# Side-chain swaps in a minibinder against bacterial peptide deformylase

Target, bacterial peptide deformylase: MAVLPIRLYGDPVLRAKAKKVEKFDEELREFIASMIETMHAAEGIGLAAPQVGVSRALCVIDVGLIEEGQLPKAFINPVIHASSQETDVREEGCLSIPGITEDVRRPQGIRLSYQDEFGVEHELECQGLLARVLQHEIDHLHGVFFTDKLSSIKRKMLSKKLRNIARDAQKEKA

Starting binder: RRAFLFQFSPRLRRLYRELRRARERVAELPSGSEEREAAEAELAYMRKEMRRAIQEELEEYDR

Co-folded model of the target and the binder:
Amino acid sequence: MAVLPIRLYGDPVLRAKAKKVEKFDEELREFIASMIETMHAAEGIGLAAPQVGVSRALCVIDVGLIEEGQLPKAFINPVIHASSQETDVREEGCLSIPGITEDVRRPQGIRLSYQDEFGVEHELECQGLLARVLQHEIDHLHGVFFTDKLSSIKRKMLSKKLRNIARDAQKEKA
Amino acid sequence: RRAFLFQFSPRLRRLYRELRRARERVAELPSGSEEREAAEAELAYMRKEMRRAIQEELEEYDR
Repeated sequence: MAVLPIRLYGDPVLRAKAKKVEKFDEELREFIASMIETMHAAEGIGLAAPQVGVSRALCVIDVGLIEEGQLPKAFINPVIHASSQETDVREEGCLSIPGITEDVRRPQGIRLSYQDEFGVEHELECQGLLARVLQHEIDHLHGVFFTDKLSSIKRKMLSKKLRNIARDAQKEKA
Repeated sequence: RRAFLFQFSPRLRRLYRELRRARERVAELPSGSEEREAAEAELAYMRKEMRRAIQEELEEYDR
């Protein structure tokens, strides 16, 4: 297991649509373990593969911080099939956008399908914090940030900070 | 206003670092040892404390 570098806003990998995972082998499971270690080192509750520079349709969530008796879990090739009409507002931040948090409105509950690390299909219906984290991480798999969901006024207020993050990320890559 | 999801508040970050250290202690100990069992119990306690703290901040946010 290795802690992987987290890519920052402005890195093109974060805007690409993630590729479907087709091979459920030991390399995938080793990658998932590395993502979980990276999530822990970065002190996050969730992490999507594009955030570590890998354009794969998977994310990990530390479900044990949300539900008693659970462990960190991988959600591979996730698809949201239904979202509740009821919404709530929560403050969100992102490991790839340091120093920025904002209120984001999302459906309170979702129903989704996903595969585990062995390729077994699952369905999940959830609400509250787990549903919110899943929606946030699945957005990353489609190249969507929480800042995209803000009002135009708030996006304008953040534009310089976002440009600064992108500029600094380009310097680090070079 | 507390930064909450995906970038934890300072309080939650401190608890998260304590939780990470507890994970590392378990990982460094031999399977089946008494020391590892004690470290695993401490990890379970820290996870419970972290869940409680997250829930408290969720409830404060809703007020």

All structures and outcomes here were computed, and none was confirmed by experiment.

## 1. L5->K and I54->W

The complex with the binder bearing L5->K and I54->W was predicted to be far looser than with the starting binder, the first template. Binder L5, in the N-terminal loop, had rested against target E92, L129 and R132, while I54, in helix 2, only grazed target L65 and L129. The mutant could not be placed reliably, so charge and bulk both remained possible causes.

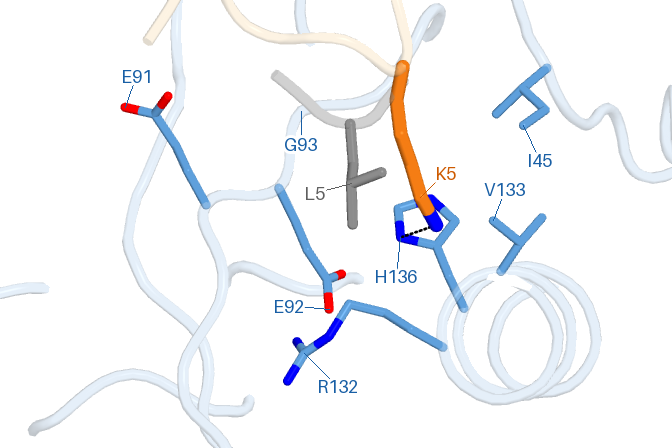
Binder swap L5->K near target E92, R132, V133 and H136, with the old side chain gray, the new one orange and target residues blue. In every panel, a dashed line is a polar contact in that particular model; the text goes by what most predictions agree on, which may be fewer bonds.

## 2. L5->I and F6->G

The L5->I, F6->G mutant was predicted to perform better than the template. Binder F6 had lain against target I45, V133 and H136, whereas glycine made only glancing contacts nearby. I5 took over V133 and H136 while keeping a backbone hydrogen bond to target G93, and binder R2 gained one to target E91. Removing the ring may have let isoleucine settle onto this largely nonpolar patch. Both swaps entered the template.

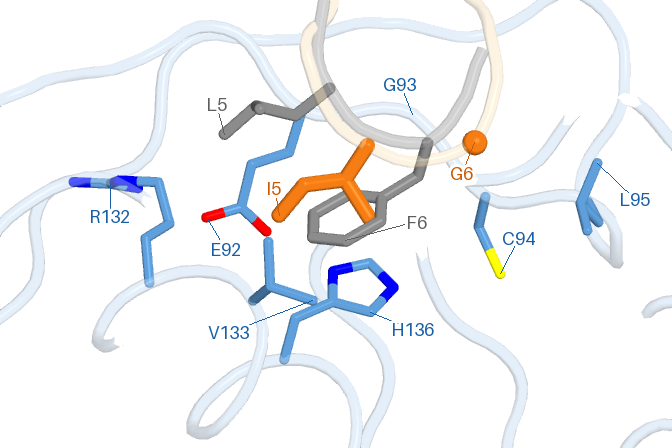
Binder swaps L5->I and F6->G beside target G93, V133 and H136.

## 3. Q7->M and D62->K

Predicted binding was impaired by Q7->M with D62->K. In the binder's loop, methionine touched target T101 just as glutamine had. In helix 2, however, D62 had formed a salt bridge with target R90, and lysine put a like charge there instead, making repulsion the likelier explanation.

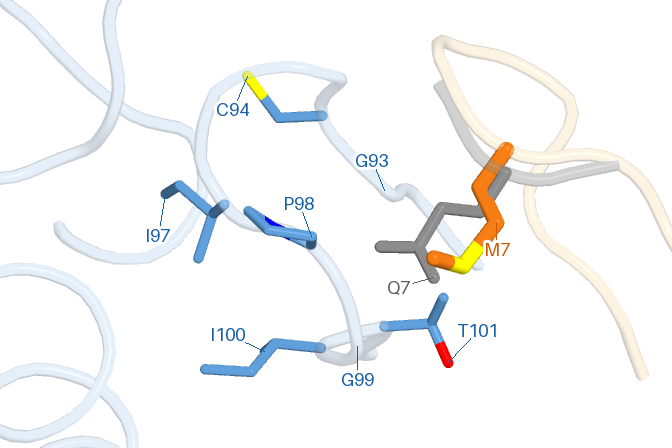
Binder swap Q7->M near target I100 and T101.

## 4. R13->P and R51->K

With R13->P and R51->K, the modelled complex was much looser than the template's. Binder R13 had paired with target E43, while R51 had hydrogen-bonded to the backbone of target G64 and lain along L65, E67 and E68. No dependable pose emerged. Proline may have disturbed helix 1, and lysine, though positive, lacks arginine's broad hydrogen-bonding head.

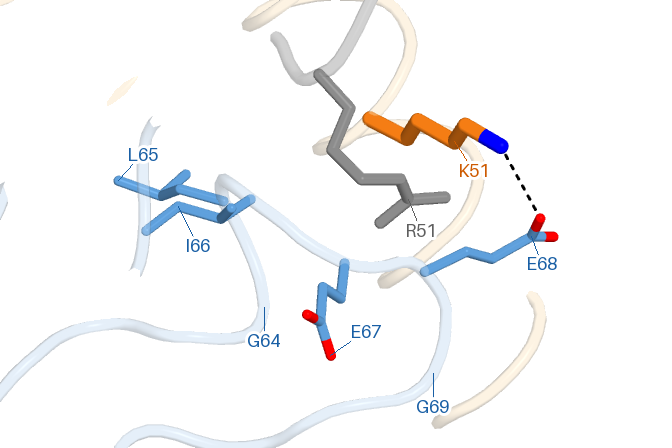
Binder swap R51->K beside target G64 through G69.

## 5. I5->R and L58->F

The I5->R, L58->F mutant was expected to perform worse than the template. Binder R5 left the site that isoleucine had filled and merely brushed target C94 and P98. In helix 2, F58 kept leucine's contacts with target R90 and L129 and added G128. The loss probably arose in the loop, since a cation would be poorly suited to lying beside target V133 and R132.

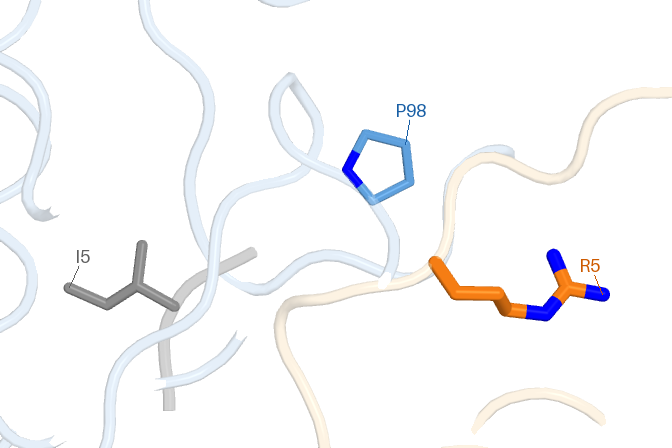
Binder swap I5->R near target P98, with the old binder laid onto the new pose.

## 6. F4->H and R51->E

Computed binding was severely impaired by F4->H with R51->E, and the mutant had no trustworthy pose. Binder F4 had bonded to target E91 through its backbone, which histidine could in principle also do. Glutamate at binder position 51 would face the acidic target E67 and E68, a plausible but unproven source of the loss.

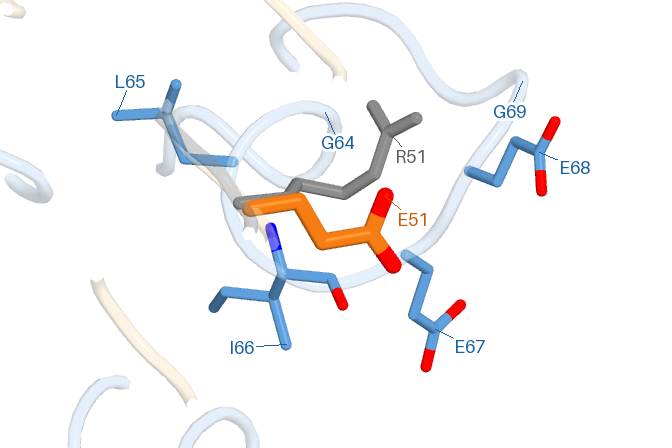
Binder swap R51->E near target E67 and E68, with the mutant laid onto the earlier design's pose.

## 7. I5->L and Q7->L

The binder carrying I5->L and Q7->L was predicted to form a looser complex than the template. Its L5 touched the same target residues as isoleucine but lacked the backbone bond to target G93. Binder L7 left target T101, as did A3. The loop apparently sat less well despite the conservative swap at position 5.

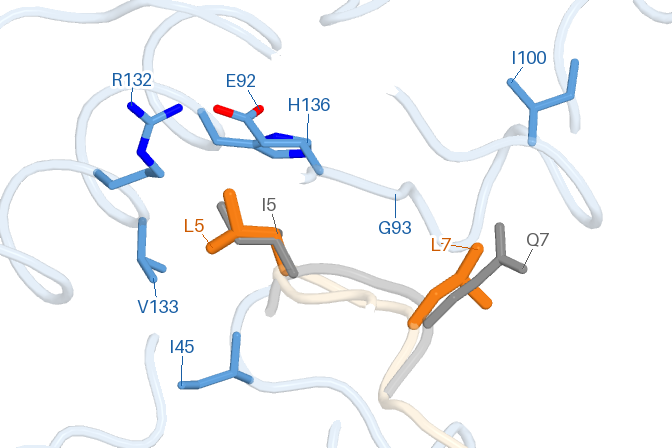
Binder swaps I5->L and Q7->L near target G93, I100, V133 and H136.

## 8. Q7->W and L58->Y

The Q7->W, L58->Y mutant was predicted to perform on par with the template, which was retained. Binder W7 traded target T101 for G93, C94 and P98, with a hydrogen bond to the C94 backbone. Y58 added target G128 and a backbone bond to R90. Meanwhile binder R47 and R51 lost their packing against target G64, perhaps offsetting those gains.

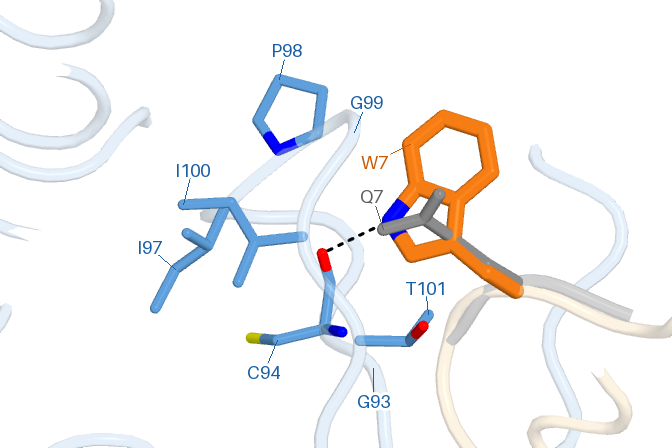
Binder swap Q7->W near target G93, C94, P98 and T101.

## 9. R51->N and Y61->F

Predicted binding fell sharply with R51->N and Y61->F. Binder N51 reached the backbone of target L65 and I66 but lost arginine's extensive packing. At the end of helix 2, F61 still lay against target V89 and R90, but without a hydroxyl it lost the hydrogen bonds to target E91 and D103. Either loss could have been costly.

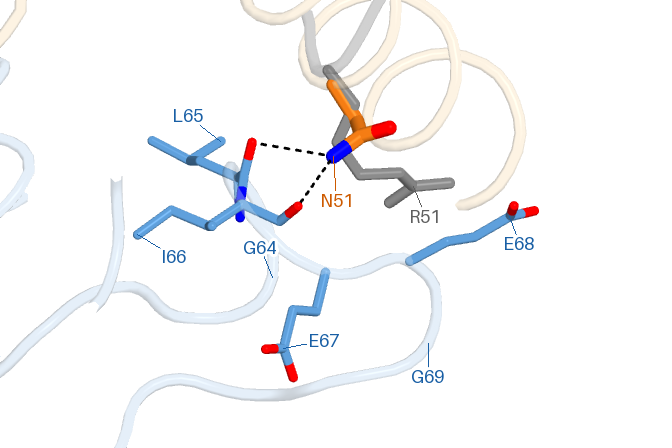
Binder swap R51->N beside target G64, L65 and I66.

## 10. R23->H and L58->M

The complex bearing R23->H and L58->M was computed to be looser than the template's. Binder R23, in helix 1, had packed against and hydrogen-bonded to target H40, whereas the shorter histidine made no lasting contact. M58 preserved leucine's contacts with target R90 and L129, which suggested that the lost reach at position 23 mattered more.

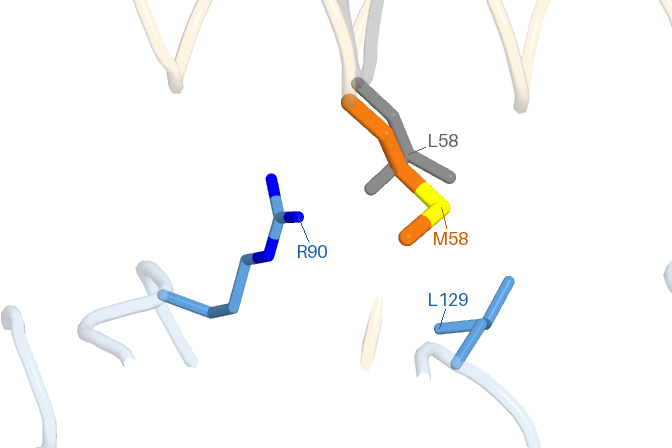
Binder swap L58->M beside target R90 and L129.

## 11. Y16->N and R17->Q

The Y16->N, R17->Q mutant was expected to perform about as well as the template, and was not kept. In helix 1, binder N16 replaced tyrosine's contacts with target H40, E43, G44 and L65 with a hydrogen bond to the H40 backbone. Q17, like arginine, only skimmed target E43. Binder R20 also lost its salt bridge to E43, so neither that bridge nor the tyrosine ring appeared essential.

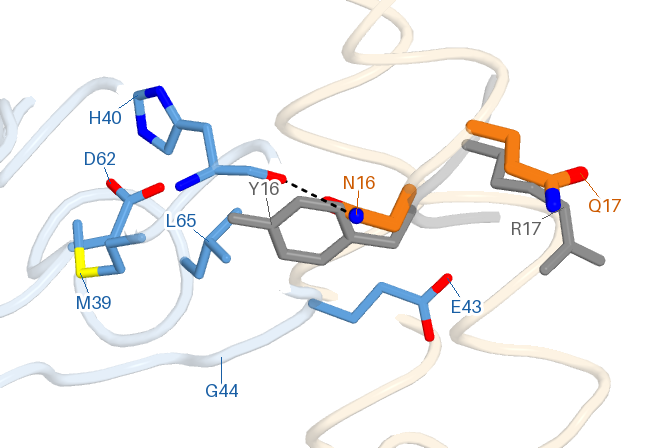
Binder swaps Y16->N and R17->Q near target H40, E43, G44 and L65.

## 12. R51->H and L58->V

Modelled binding was weakened by R51->H with L58->V. Binder H51 lay along target L65 through E68 and found new backbone hydrogen bonds, but no longer engaged G64. V58 scarcely reached target R90 and L129. Both replacements may simply have been too short.

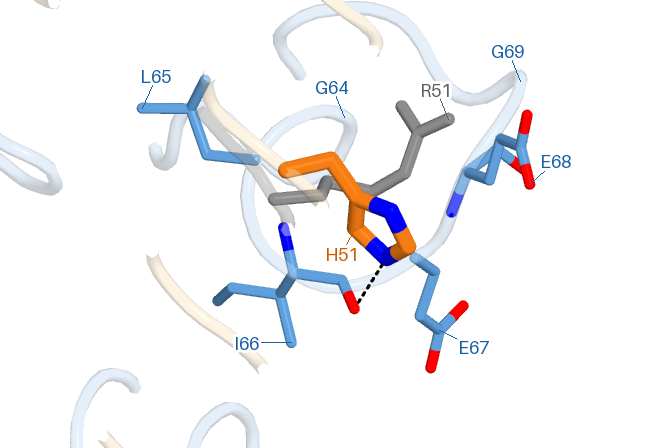
Binder swap R51->H beside target G64 through E68.

## 13. G6->F and R13->T

With G6->F and R13->T, the predicted complex was looser than the template's. The restored binder F6 occupied target I45, V133 and H136, while I5 lost the latter two, suggesting that these neighbours competed for one site. Binder T13 gave up the salt bridge to target E43, although R17 formed one instead, so the ring could not be blamed alone.

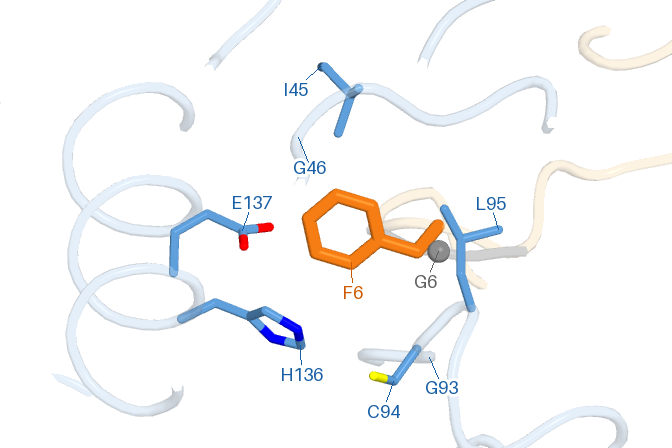
Binder swap G6->F near target I45, H136 and E137.

## 14. R1->Y and Q7->R

The R1->Y, Q7->R mutant was computed to perform worse than the template, and its pose shifted. Binder position 1, previously at the fringe, now put tyrosine against target I45, E92, R132, V133 and H136. Binder R7 left target T101 to pair with E91, while I5 lost target E92. The new contacts apparently did not repay the rearrangement of the loop.

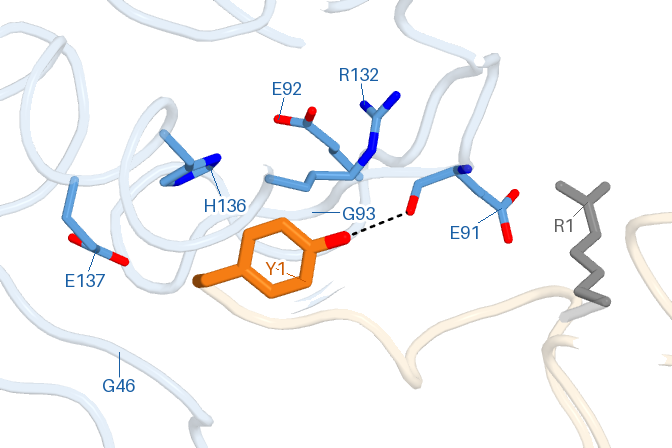
Binder swap R1->Y near target E92, R132 and H136, with the old binder laid onto the new pose.

## 15. G6->T and Y61->D

Expected binding was impaired by G6->T with Y61->D. Binder T6 made a backbone bond to target E91, but I5 slipped off target E92 and H136. Binder D61 formed a salt bridge with target R90 at the expense of tyrosine's packing and its hydrogen bonds to E91 and D103. Either the displaced loop or the missing ring could have explained the decline.

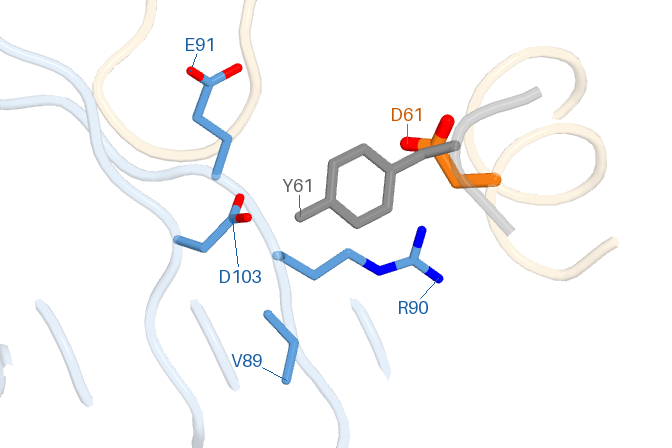
Binder swap Y61->D near target V89, R90, E91 and D103.

## 16. A3->P and I5->L

The binder bearing A3->P and I5->L was predicted to form a looser complex than the template. This time its L5 reproduced isoleucine's contacts, including the bond to target G93. Binder P3, however, lost alanine's contact with target T101, and R2 lost its backbone bond to target E91. Proline may have restricted a loop that paired through its backbone.

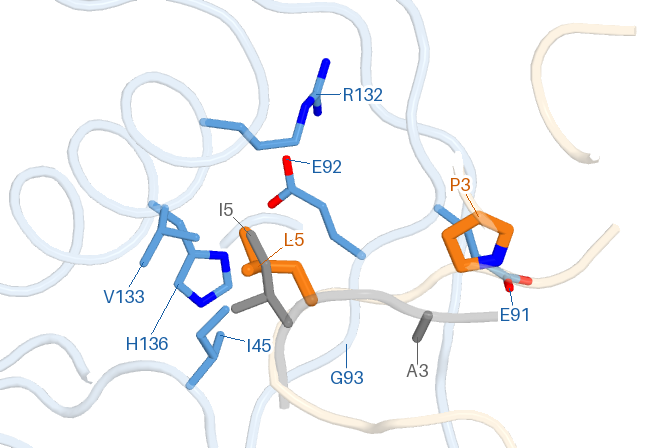
Binder swaps A3->P and I5->L near target E91, E92, G93 and V133.

## 17. R20->N and E42->H

The R20->N, E42->H mutant was predicted to perform far better than the template. In helix 1, binder N20 exchanged arginine's salt bridge with target E43 for a hydrogen bond to the H40 backbone. Binder R17 now paired with E43, and Y16 packed against target G44 while losing its hydrogen bond to H40. Binder position 42, in helix 2, made no stable target contact before or after.

The short amide may have seated helix 1 better, but an indirect effect of H42 could not be excluded, and the contacts did not fully explain so large a gain. Both swaps were kept.

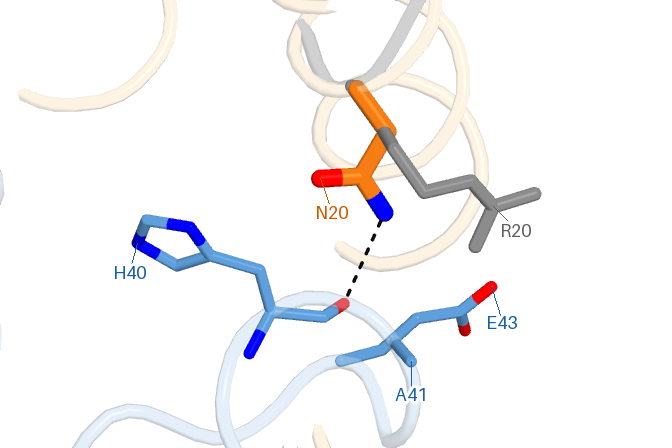
Binder swap R20->N beside target H40, A41 and E43.

## What the target wants from a binder

The best design combined L5->I, F6->G, R20->N and E42->H, and was predicted to bind far better than the starting binder, with a confidently modelled interface.

Final binder: RRAFIGQFSPRLRRLYRELNRARERVAELPSGSEEREAAEAHLAYMRKEMRRAIQEELEEYDR

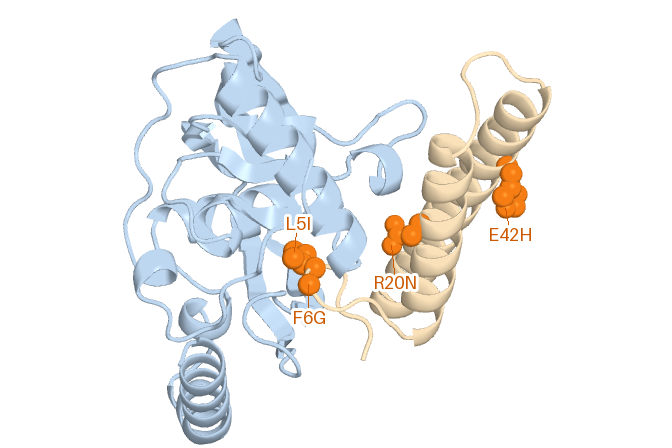
The whole final complex, with the target pale blue, the binder pale orange and side chains that differ from the start as orange spheres.

Because swaps came in pairs, preferences at single positions remained inferences. In the binder's loop, the predictions favored isoleucine at position 5 against target V133 and H136, glycine beside it, and backbone hydrogen bonds to target E91 and G93.

In helix 1, they favored asparagine at binder position 20 and arginine at 23, both meeting target H40, with arginines at 13 and 17 facing target E43. Binder positions 16 and 17 nevertheless tolerated smaller amides.

In helix 2, they favored arginine at binder position 51 along target G64 through E68, where every mutant replacing it fared worse. They also favored leucine at 58 against target R90 and L129, though tyrosine was tolerated, along with tyrosine at 61 bonding to target E91 and D103, and aspartate at 62 opposite target R90.

The predictions argued against positive charge at binder positions 5 and 62, proline at 3 or 13, and large side chains that competed with binder I5 for its site. New contacts alone were a poor guide, since they often came at the cost of established ones.